Designing a minibinder against a bacterial PTS sugar transporter subunit IIA

The target, PTS sugar transporter subunit IIA: MRIHDYLPLTLVNANLTGTQPTSVLTELSQMIADSNEELDATRVLTVLEERERLGSTGIGNGIAIPHSKLPGLRSVILAVGRSAAGIDFDSMDGEPTHIFFVIVAPEDSVGVHLSLLARISALAEDEDVCKAMIRSKSDEDLRNTIIEADERNGD

The starting binder, 87 residues long: MREEELEEMLEELEELFKEVRELLKIRRENGKMSEETYKKLREFYADLIAFYLFLTDEMMSGNDGYAEYAEEIKELIEEIEEIFREN

Predicted complex (target, then binder):
């Protein structure tokens, strides 16, 4: 499996404008809802915020992976956002978060959900990839950076 | 009982996540680690994060989907601990 199978350009926003965790997650929840007529942005935001309260998904190197199960969903949805300025997202390394990989998954989706988390985590380990994502100049540039790095990691 | 086992697994993964990240920093700063060990730790780091986030999600939703992966998680923990014993 590869990230490009789950990341259409319509689910990438390299220019998040929110300055706080809630406003960033609101922007991403709205983008997900705009791409999926069956979804309500408020409902997506609610499950993401409830999960985040258990413990931050800011895993370091400027990356967070906000995620949750969403009842009634039929397939996994991946969305990506970039904040040039960075957000205080209570990251494990104490640094600002710039790249947000958002995953919402069906309650019964375990394999795909876990595989996406693993592939994104591998990107987050590579500081040069993280810097390239943070420096991206457009939705297309951000998406290409992610896809090319994921392809280099292989299966 | 199940909830308590999940909490213990989360704590162990958190500790291993921190230790693996620190060893990866050592490799990048001074290169004392072999290329083979570095590659293994990079792979384990990604798996540790993924399982940690996944288990947290299962805990919140009250699901027991983690049971399908419990043996894989234990095997990963054992492999990482073996690397620490060798180094």
């Amino acid at each position: 499996m590869r990230i490009h199978d789950y990341l259409p350009l319509t689910l990438v926003n390299a220019n998040l404008t929110g300055t706080q965790p809630t406003s960033v997650l609101t922007e991403l929840s709205q983008m997900i809802a705009d791409s999926n007529e069956e979804l309500d942005a408020t409902r997506v935001l609610t499950v993401l915020e409830e999960r985040e309260r258990l413990g931050s998904t800011g895993i370091g190197n400027g990356i967070a992976i906000p995620h949750s199960k969403l009842p009634g969903l039929r397939s996994v949805i991946l969305a990506v956002g970039r904040s040039a300025a960075g957000i205080d997202f209570d990251s494990m390394d104490g640094e600002p978060t710039h790249i947000f990989f958002v995953i919402v998954a069906p309650e019964d989706s375990v394999g795909v959900h876990l595989s996406l988390l693993a592939r994104i985590s591998a990107l987050a380990e590579d500081e040069d990839v993280c810097k390239a994502m943070i420096r991206s100049k457009s939705d297309e540039d951000l998406r290409n950076t992610i896809i090319e790095a994921d392809e280099r990691n292989g299966d | 009982m199940r909830e308590e086992e999940l909490e213990e697994m989360l704590e162990e993964l958190e500790e291993l996540f921190k230790e693996v990240r620190e060893l990866l920093k050592i490799r990048r700063e001074n290169g004392k680690m072999s290329e083979e060990t570095y590659k293994k730790l990079r792979e384990f780091y990604a798996d540790l994060i993924a399982f940690y986030l996944f288990l947290t999600d299962e805990m919140m939703s009250g699901n027991d989907g983690y049971a399908e992966y419990a043996e894989e998680i234990k095997e990963l923990i054992e492999e990482i601990e073996e690397i620490f014993r060798e180094n």

The site combines a helical face of the target, running from V110 to E125, with strand residues H67 to K69, loop residues I59, I65 and M92, and another helix bearing E50, R51 and L54. The binder meets it mainly with its second helix. All structures and binding effects here are computed rather than measured, so they may be mistaken. Each mutant is compared with the baseline, the best design up to that point.

1. Following a swap of Y to S at position 69, predicted binding is unchanged. The tyrosine, on the binder's third helix, rests against the target's V110 and L114, while the small serine makes no lasting contact. A few contacts rearrange elsewhere, and the ring appears dispensable.

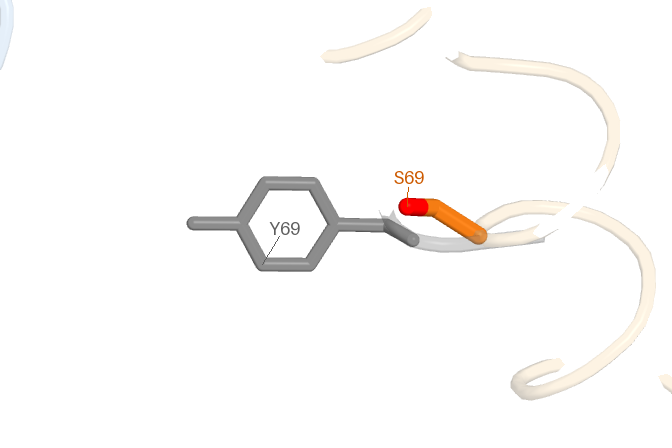
Y to S at position 69, with no target residue near enough to draw; close-ups show old side chains in gray, new ones in orange and target residues in blue. In every panel, a dashed line is a polar contact in that particular model; the text counts only contacts that most of the models share.

2. Swapping L to D at position 53 presumably makes the binder far inferior to the baseline. This second-helix leucine nestles among the target's I65, H67 and L117, and its backbone hydrogen-bonds to H67. With aspartate, no reliable binding arrangement emerges, probably because a short, charged side chain is costly to bury in such an oily pocket.

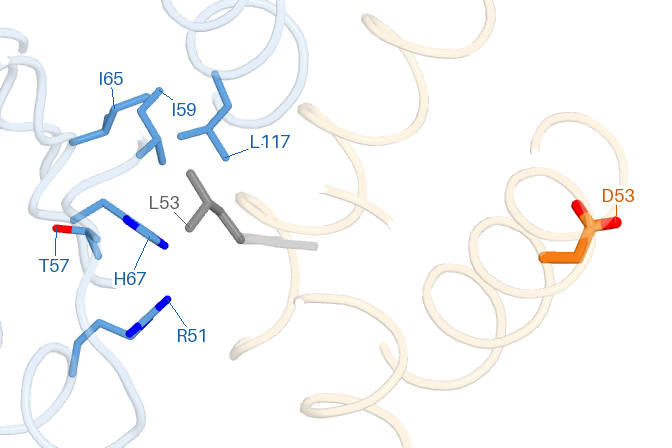
L to D at position 53, overlaid on the baseline pose near the target's I65, H67 and L117.

3. A swap of L to P at position 53 is expected to weaken binding greatly. Again the complex cannot be modelled with confidence. Proline lacks leucine's reach and the backbone NH that a helix relies on, so it likely distorts the segment that meets the target's H67.

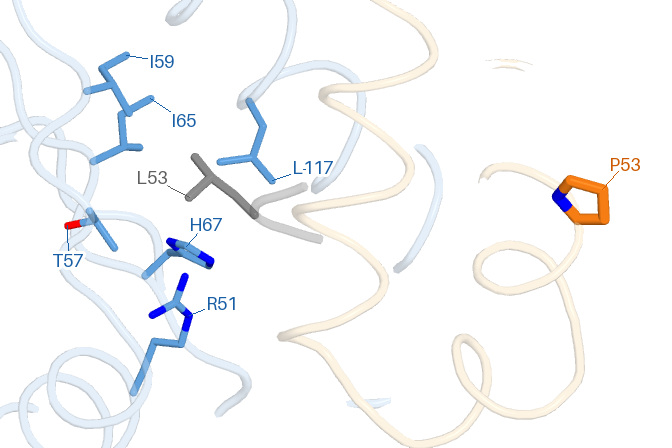
L to P at position 53, overlaid on the baseline pose near the target's I65, H67 and L117.

4. For F to K at position 51, the computed call is no real change. The second-helix phenylalanine leans on the target's L114, which lysine only grazes. Meanwhile the salt bridge to the target's E125 passes from the binder's R42 to its R21. A ring seems optional here.

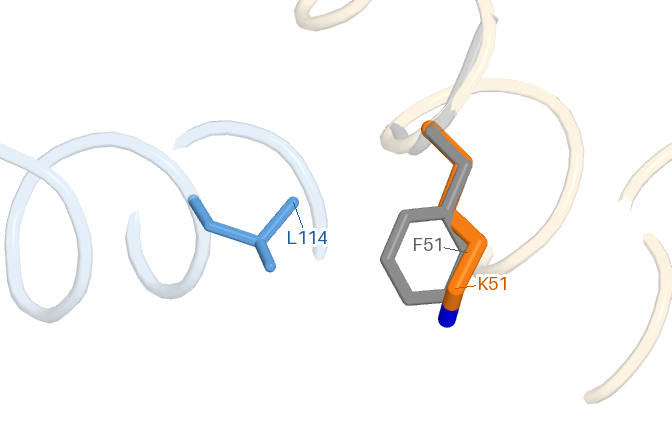
F to K at position 51, beside the target's L114.

5. After R to H at position 21, on the first helix, the modelled complex binds about as before. Arginine forms a salt bridge with the target's D93, whereas the shorter, mostly neutral histidine only brushes it. That charge pair apparently adds little.

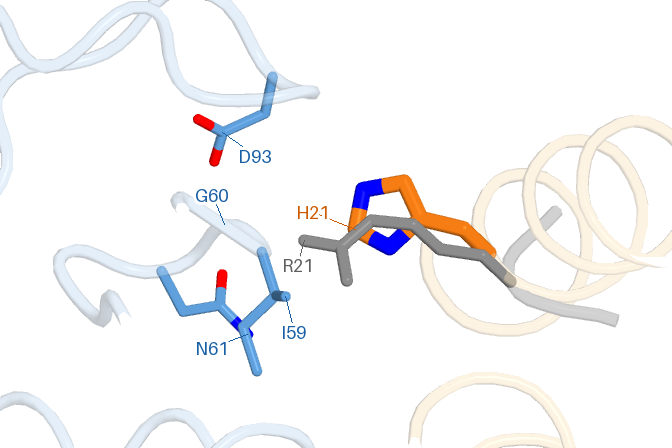
R to H at position 21, with the target's I59, G60, N61 and D93.

6. Exchanging F for I at position 54 presumably leaves the binder on par with the baseline. Phenylalanine, on the second helix, covers the target's V110 and L114, and isoleucine lies against H113 instead. One hydrophobic contact may simply stand in for another.

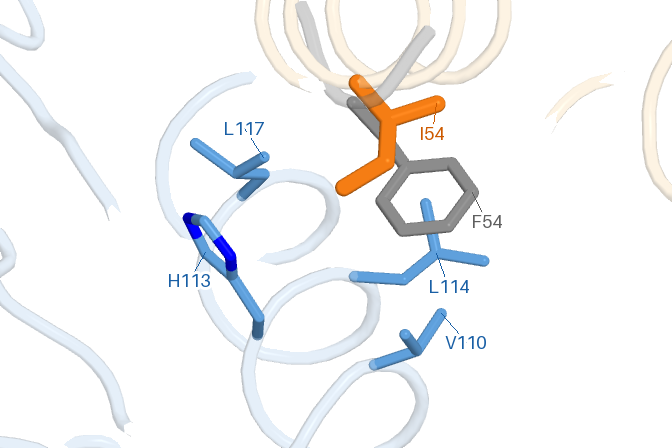
F to I at position 54, with the target's V110, H113, L114 and L117.

7. Swapping R to E at position 28 is expected to leave binding as it is. The first-helix arginine pairs with the target's E127, while glutamate finds no regular partner. Tolerating a charge reversal suggests that this bridge is peripheral.

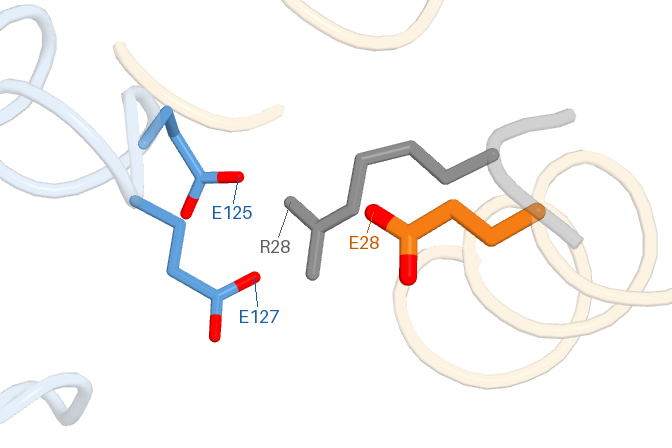
R to E at position 28, near the target's E125 and E127.

8. With F to Y at position 54, the prediction is again level with the baseline. Tyrosine keeps the ring's contacts with the target's V110 and L114, and its hydroxyl brings no evident benefit.

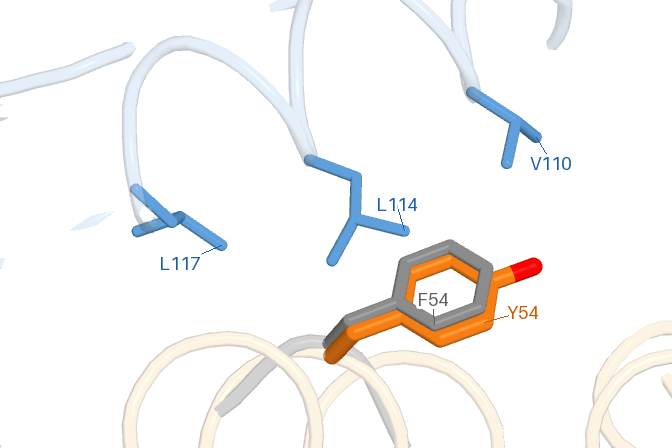
F to Y at position 54, with the target's V110, L114 and L117.

9. Following E to V at position 58, the complex shows much the same predicted binding. Valine gives up the second-helix glutamate's salt bridge to the target's K69 and offers nothing in its place. Water competes well for exposed charges, which may explain why the loss is cheap.

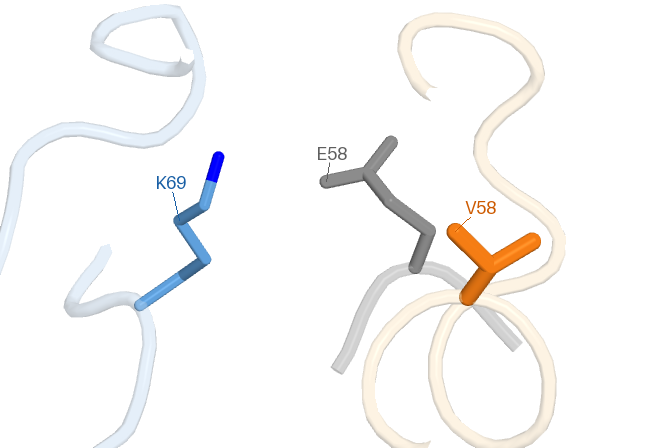
E to V at position 58, beside the target's K69.

10. Swapping Y to R at position 69 presumably makes the binder far superior, and this mutant becomes the baseline. Arginine leaves the target's V110 and L114 and forms no persistent contact of its own. Instead, the binder shifts. On its first helix, R2 reaches the target's D108, though close to the like-charged K69, and E5 meets V110, while F17 and L24 let go of the target's M92 and E125. Serine also removed the ring without any predicted gain, so arginine may specifically favor the new pose, but the contacts do not reveal how.

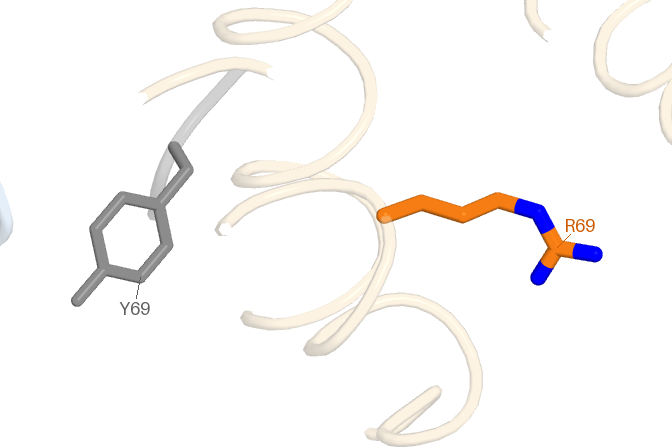
Y to R at position 69, with the old binder overlaid on the new pose and no target residue near enough to draw.

11. A swap of L to Y at position 53 is expected to leave binding about where it is. Tyrosine retains leucine's contacts with the target's H67 and L117 and extends to its T57 and I59, while the binder's I49 loses touch with I59 and M92. The pocket seems to accommodate a large neutral residue, perhaps at a neighbor's expense.

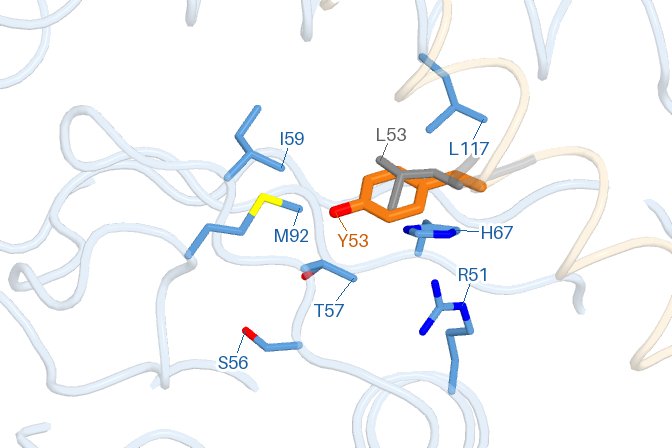
L to Y at position 53, among the target's T57, I59, H67 and L117.

12. For D to T at position 57, the computed call is improved binding, so the swap joins R69 in the baseline. The second-helix aspartate makes a salt bridge with the target's R51 and a hydrogen bond with H67. Threonine hydrogen-bonds to both and also fits closely against them. A neutral hydroxyl plus a methyl group plausibly suits this spot by keeping polar bonds without the cost of stripping water from a charge.

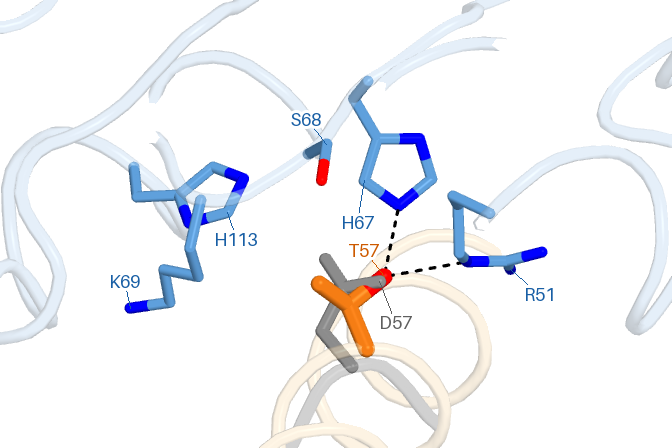
D to T at position 57, with the target's R51, H67, S68 and K69.

13. After S to Y at position 61, modelled binding holds steady. Serine, late in the second helix, only skims the target's K69. Tyrosine lies along that lysine and hydrogen-bonds to its backbone and to the target's S68. The contacts do not explain why these additions bring no gain.

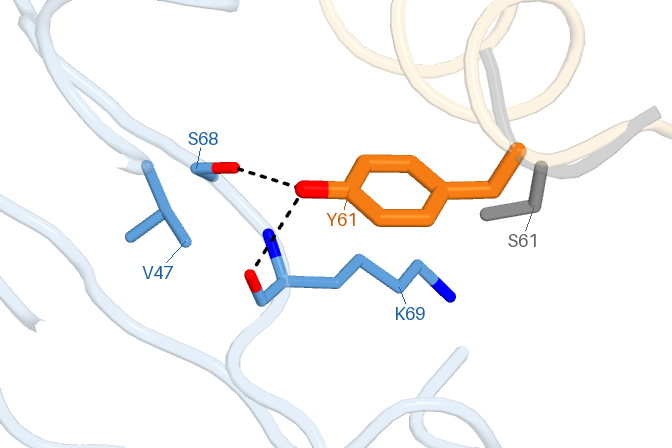
S to Y at position 61, with the target's V47, S68 and K69.

14. Replacing L with Q at position 53 presumably leaves the binder equal to the baseline. Glutamine preserves the contacts with the target's I65, H67 and L117, including the backbone bond, and reaches its T57. It also hydrogen-bonds to the target's R51, while the binder's T56 loses its own such bond. Unlike aspartate, glutamine is uncharged and fairly long, which probably lets it fill the pocket.

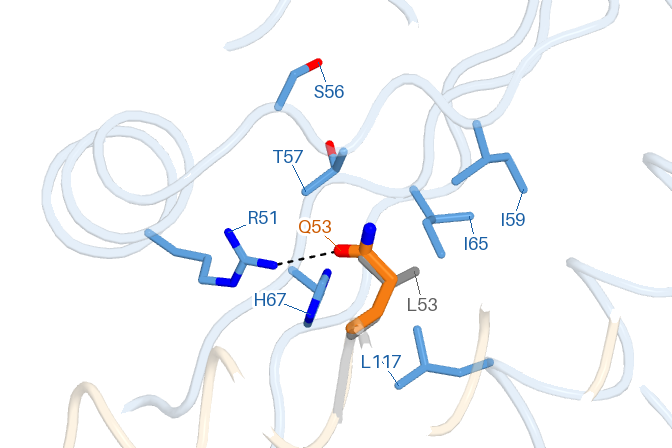
L to Q at position 53, among the target's R51, T57, I65, H67 and L117.

15. Swapping R to H at position 42 is expected to weaken binding sharply. The second-helix arginine's salt bridge to the target's E125 becomes a hydrogen bond. The binder's R2 and E5 also lose hold of the target's D108 and V110, despite new contacts with its S121 and M92. Arginine may therefore anchor the shifted pose. The earlier lysine mutant at position 51 lost this bridge without a predicted penalty, but there the binder's R21 took over.

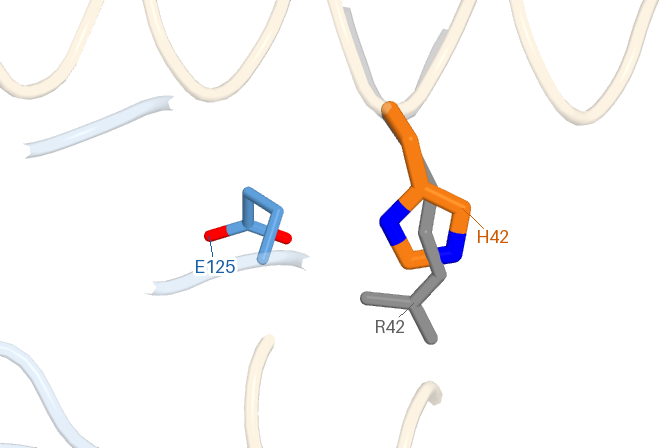
R to H at position 42, beside the target's E125.

16. With E to K at position 29, the prediction matches the baseline. Neither side chain engages the target consistently from this first-helix position, so its charge seems to matter little.

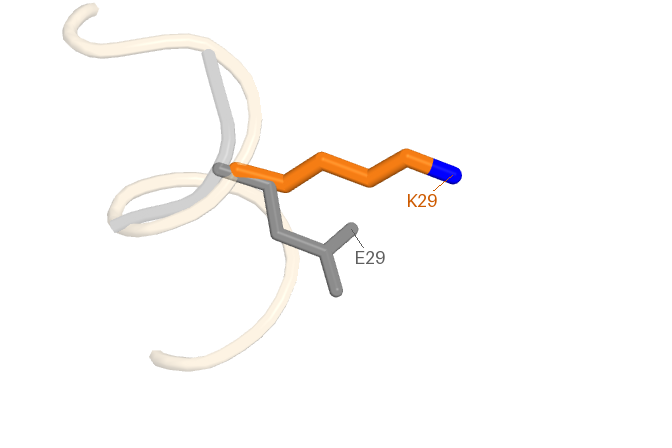
E to K at position 29, with no target residue near enough to draw.

The best design carries Y to R at position 69 and D to T at position 57. It is predicted to bind far better than the starting binder, with a confidently modelled interface.

Its sequence: MREEELEEMLEELEELFKEVRELLKIRRENGKMSEETYKKLREFYADLIAFYLFLTTEMMSGNDGYAERAEEIKELIEEIEEIFREN

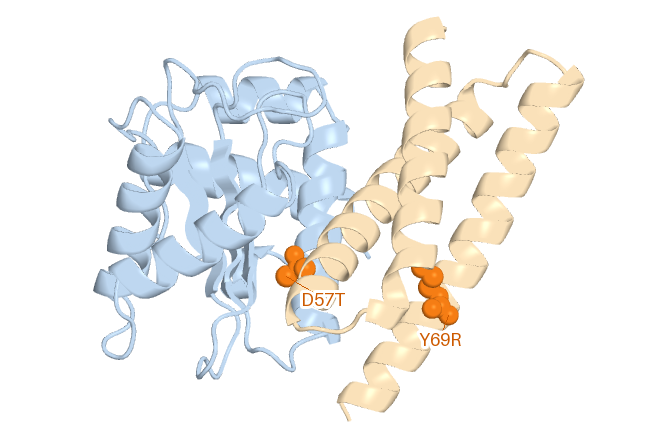
The final complex, with the target in pale blue, the binder in pale orange and the side chains that differ from the start as orange spheres.

For this target, the predictions favor an interface carried by the binder's second helix. Position 53 wants a sizeable, uncharged, helix-compatible side chain in the pocket formed by the target's I65, H67 and L117: leucine, tyrosine and glutamine all serve. Position 57 prefers threonine to aspartate against the target's R51 and H67, and position 42 prefers a long, positive arginine facing E125. Arginine is also favored at binder position 69, apparently through the overall pose, in which the first helix meets the target's D108, V110 and L114.

Position 54 accepts an aromatic or branched hydrophobic residue on the target's V110 to L117 face. The binder's A46, I49, A50 and M60 add further nonpolar contact, though no mutant tests them. Salt bridges from binder positions 21, 28 and 58 look optional, as do rings at 51 and 61. What the predictions warn against is aspartate or proline at position 53, and histidine in place of the arginine at 42.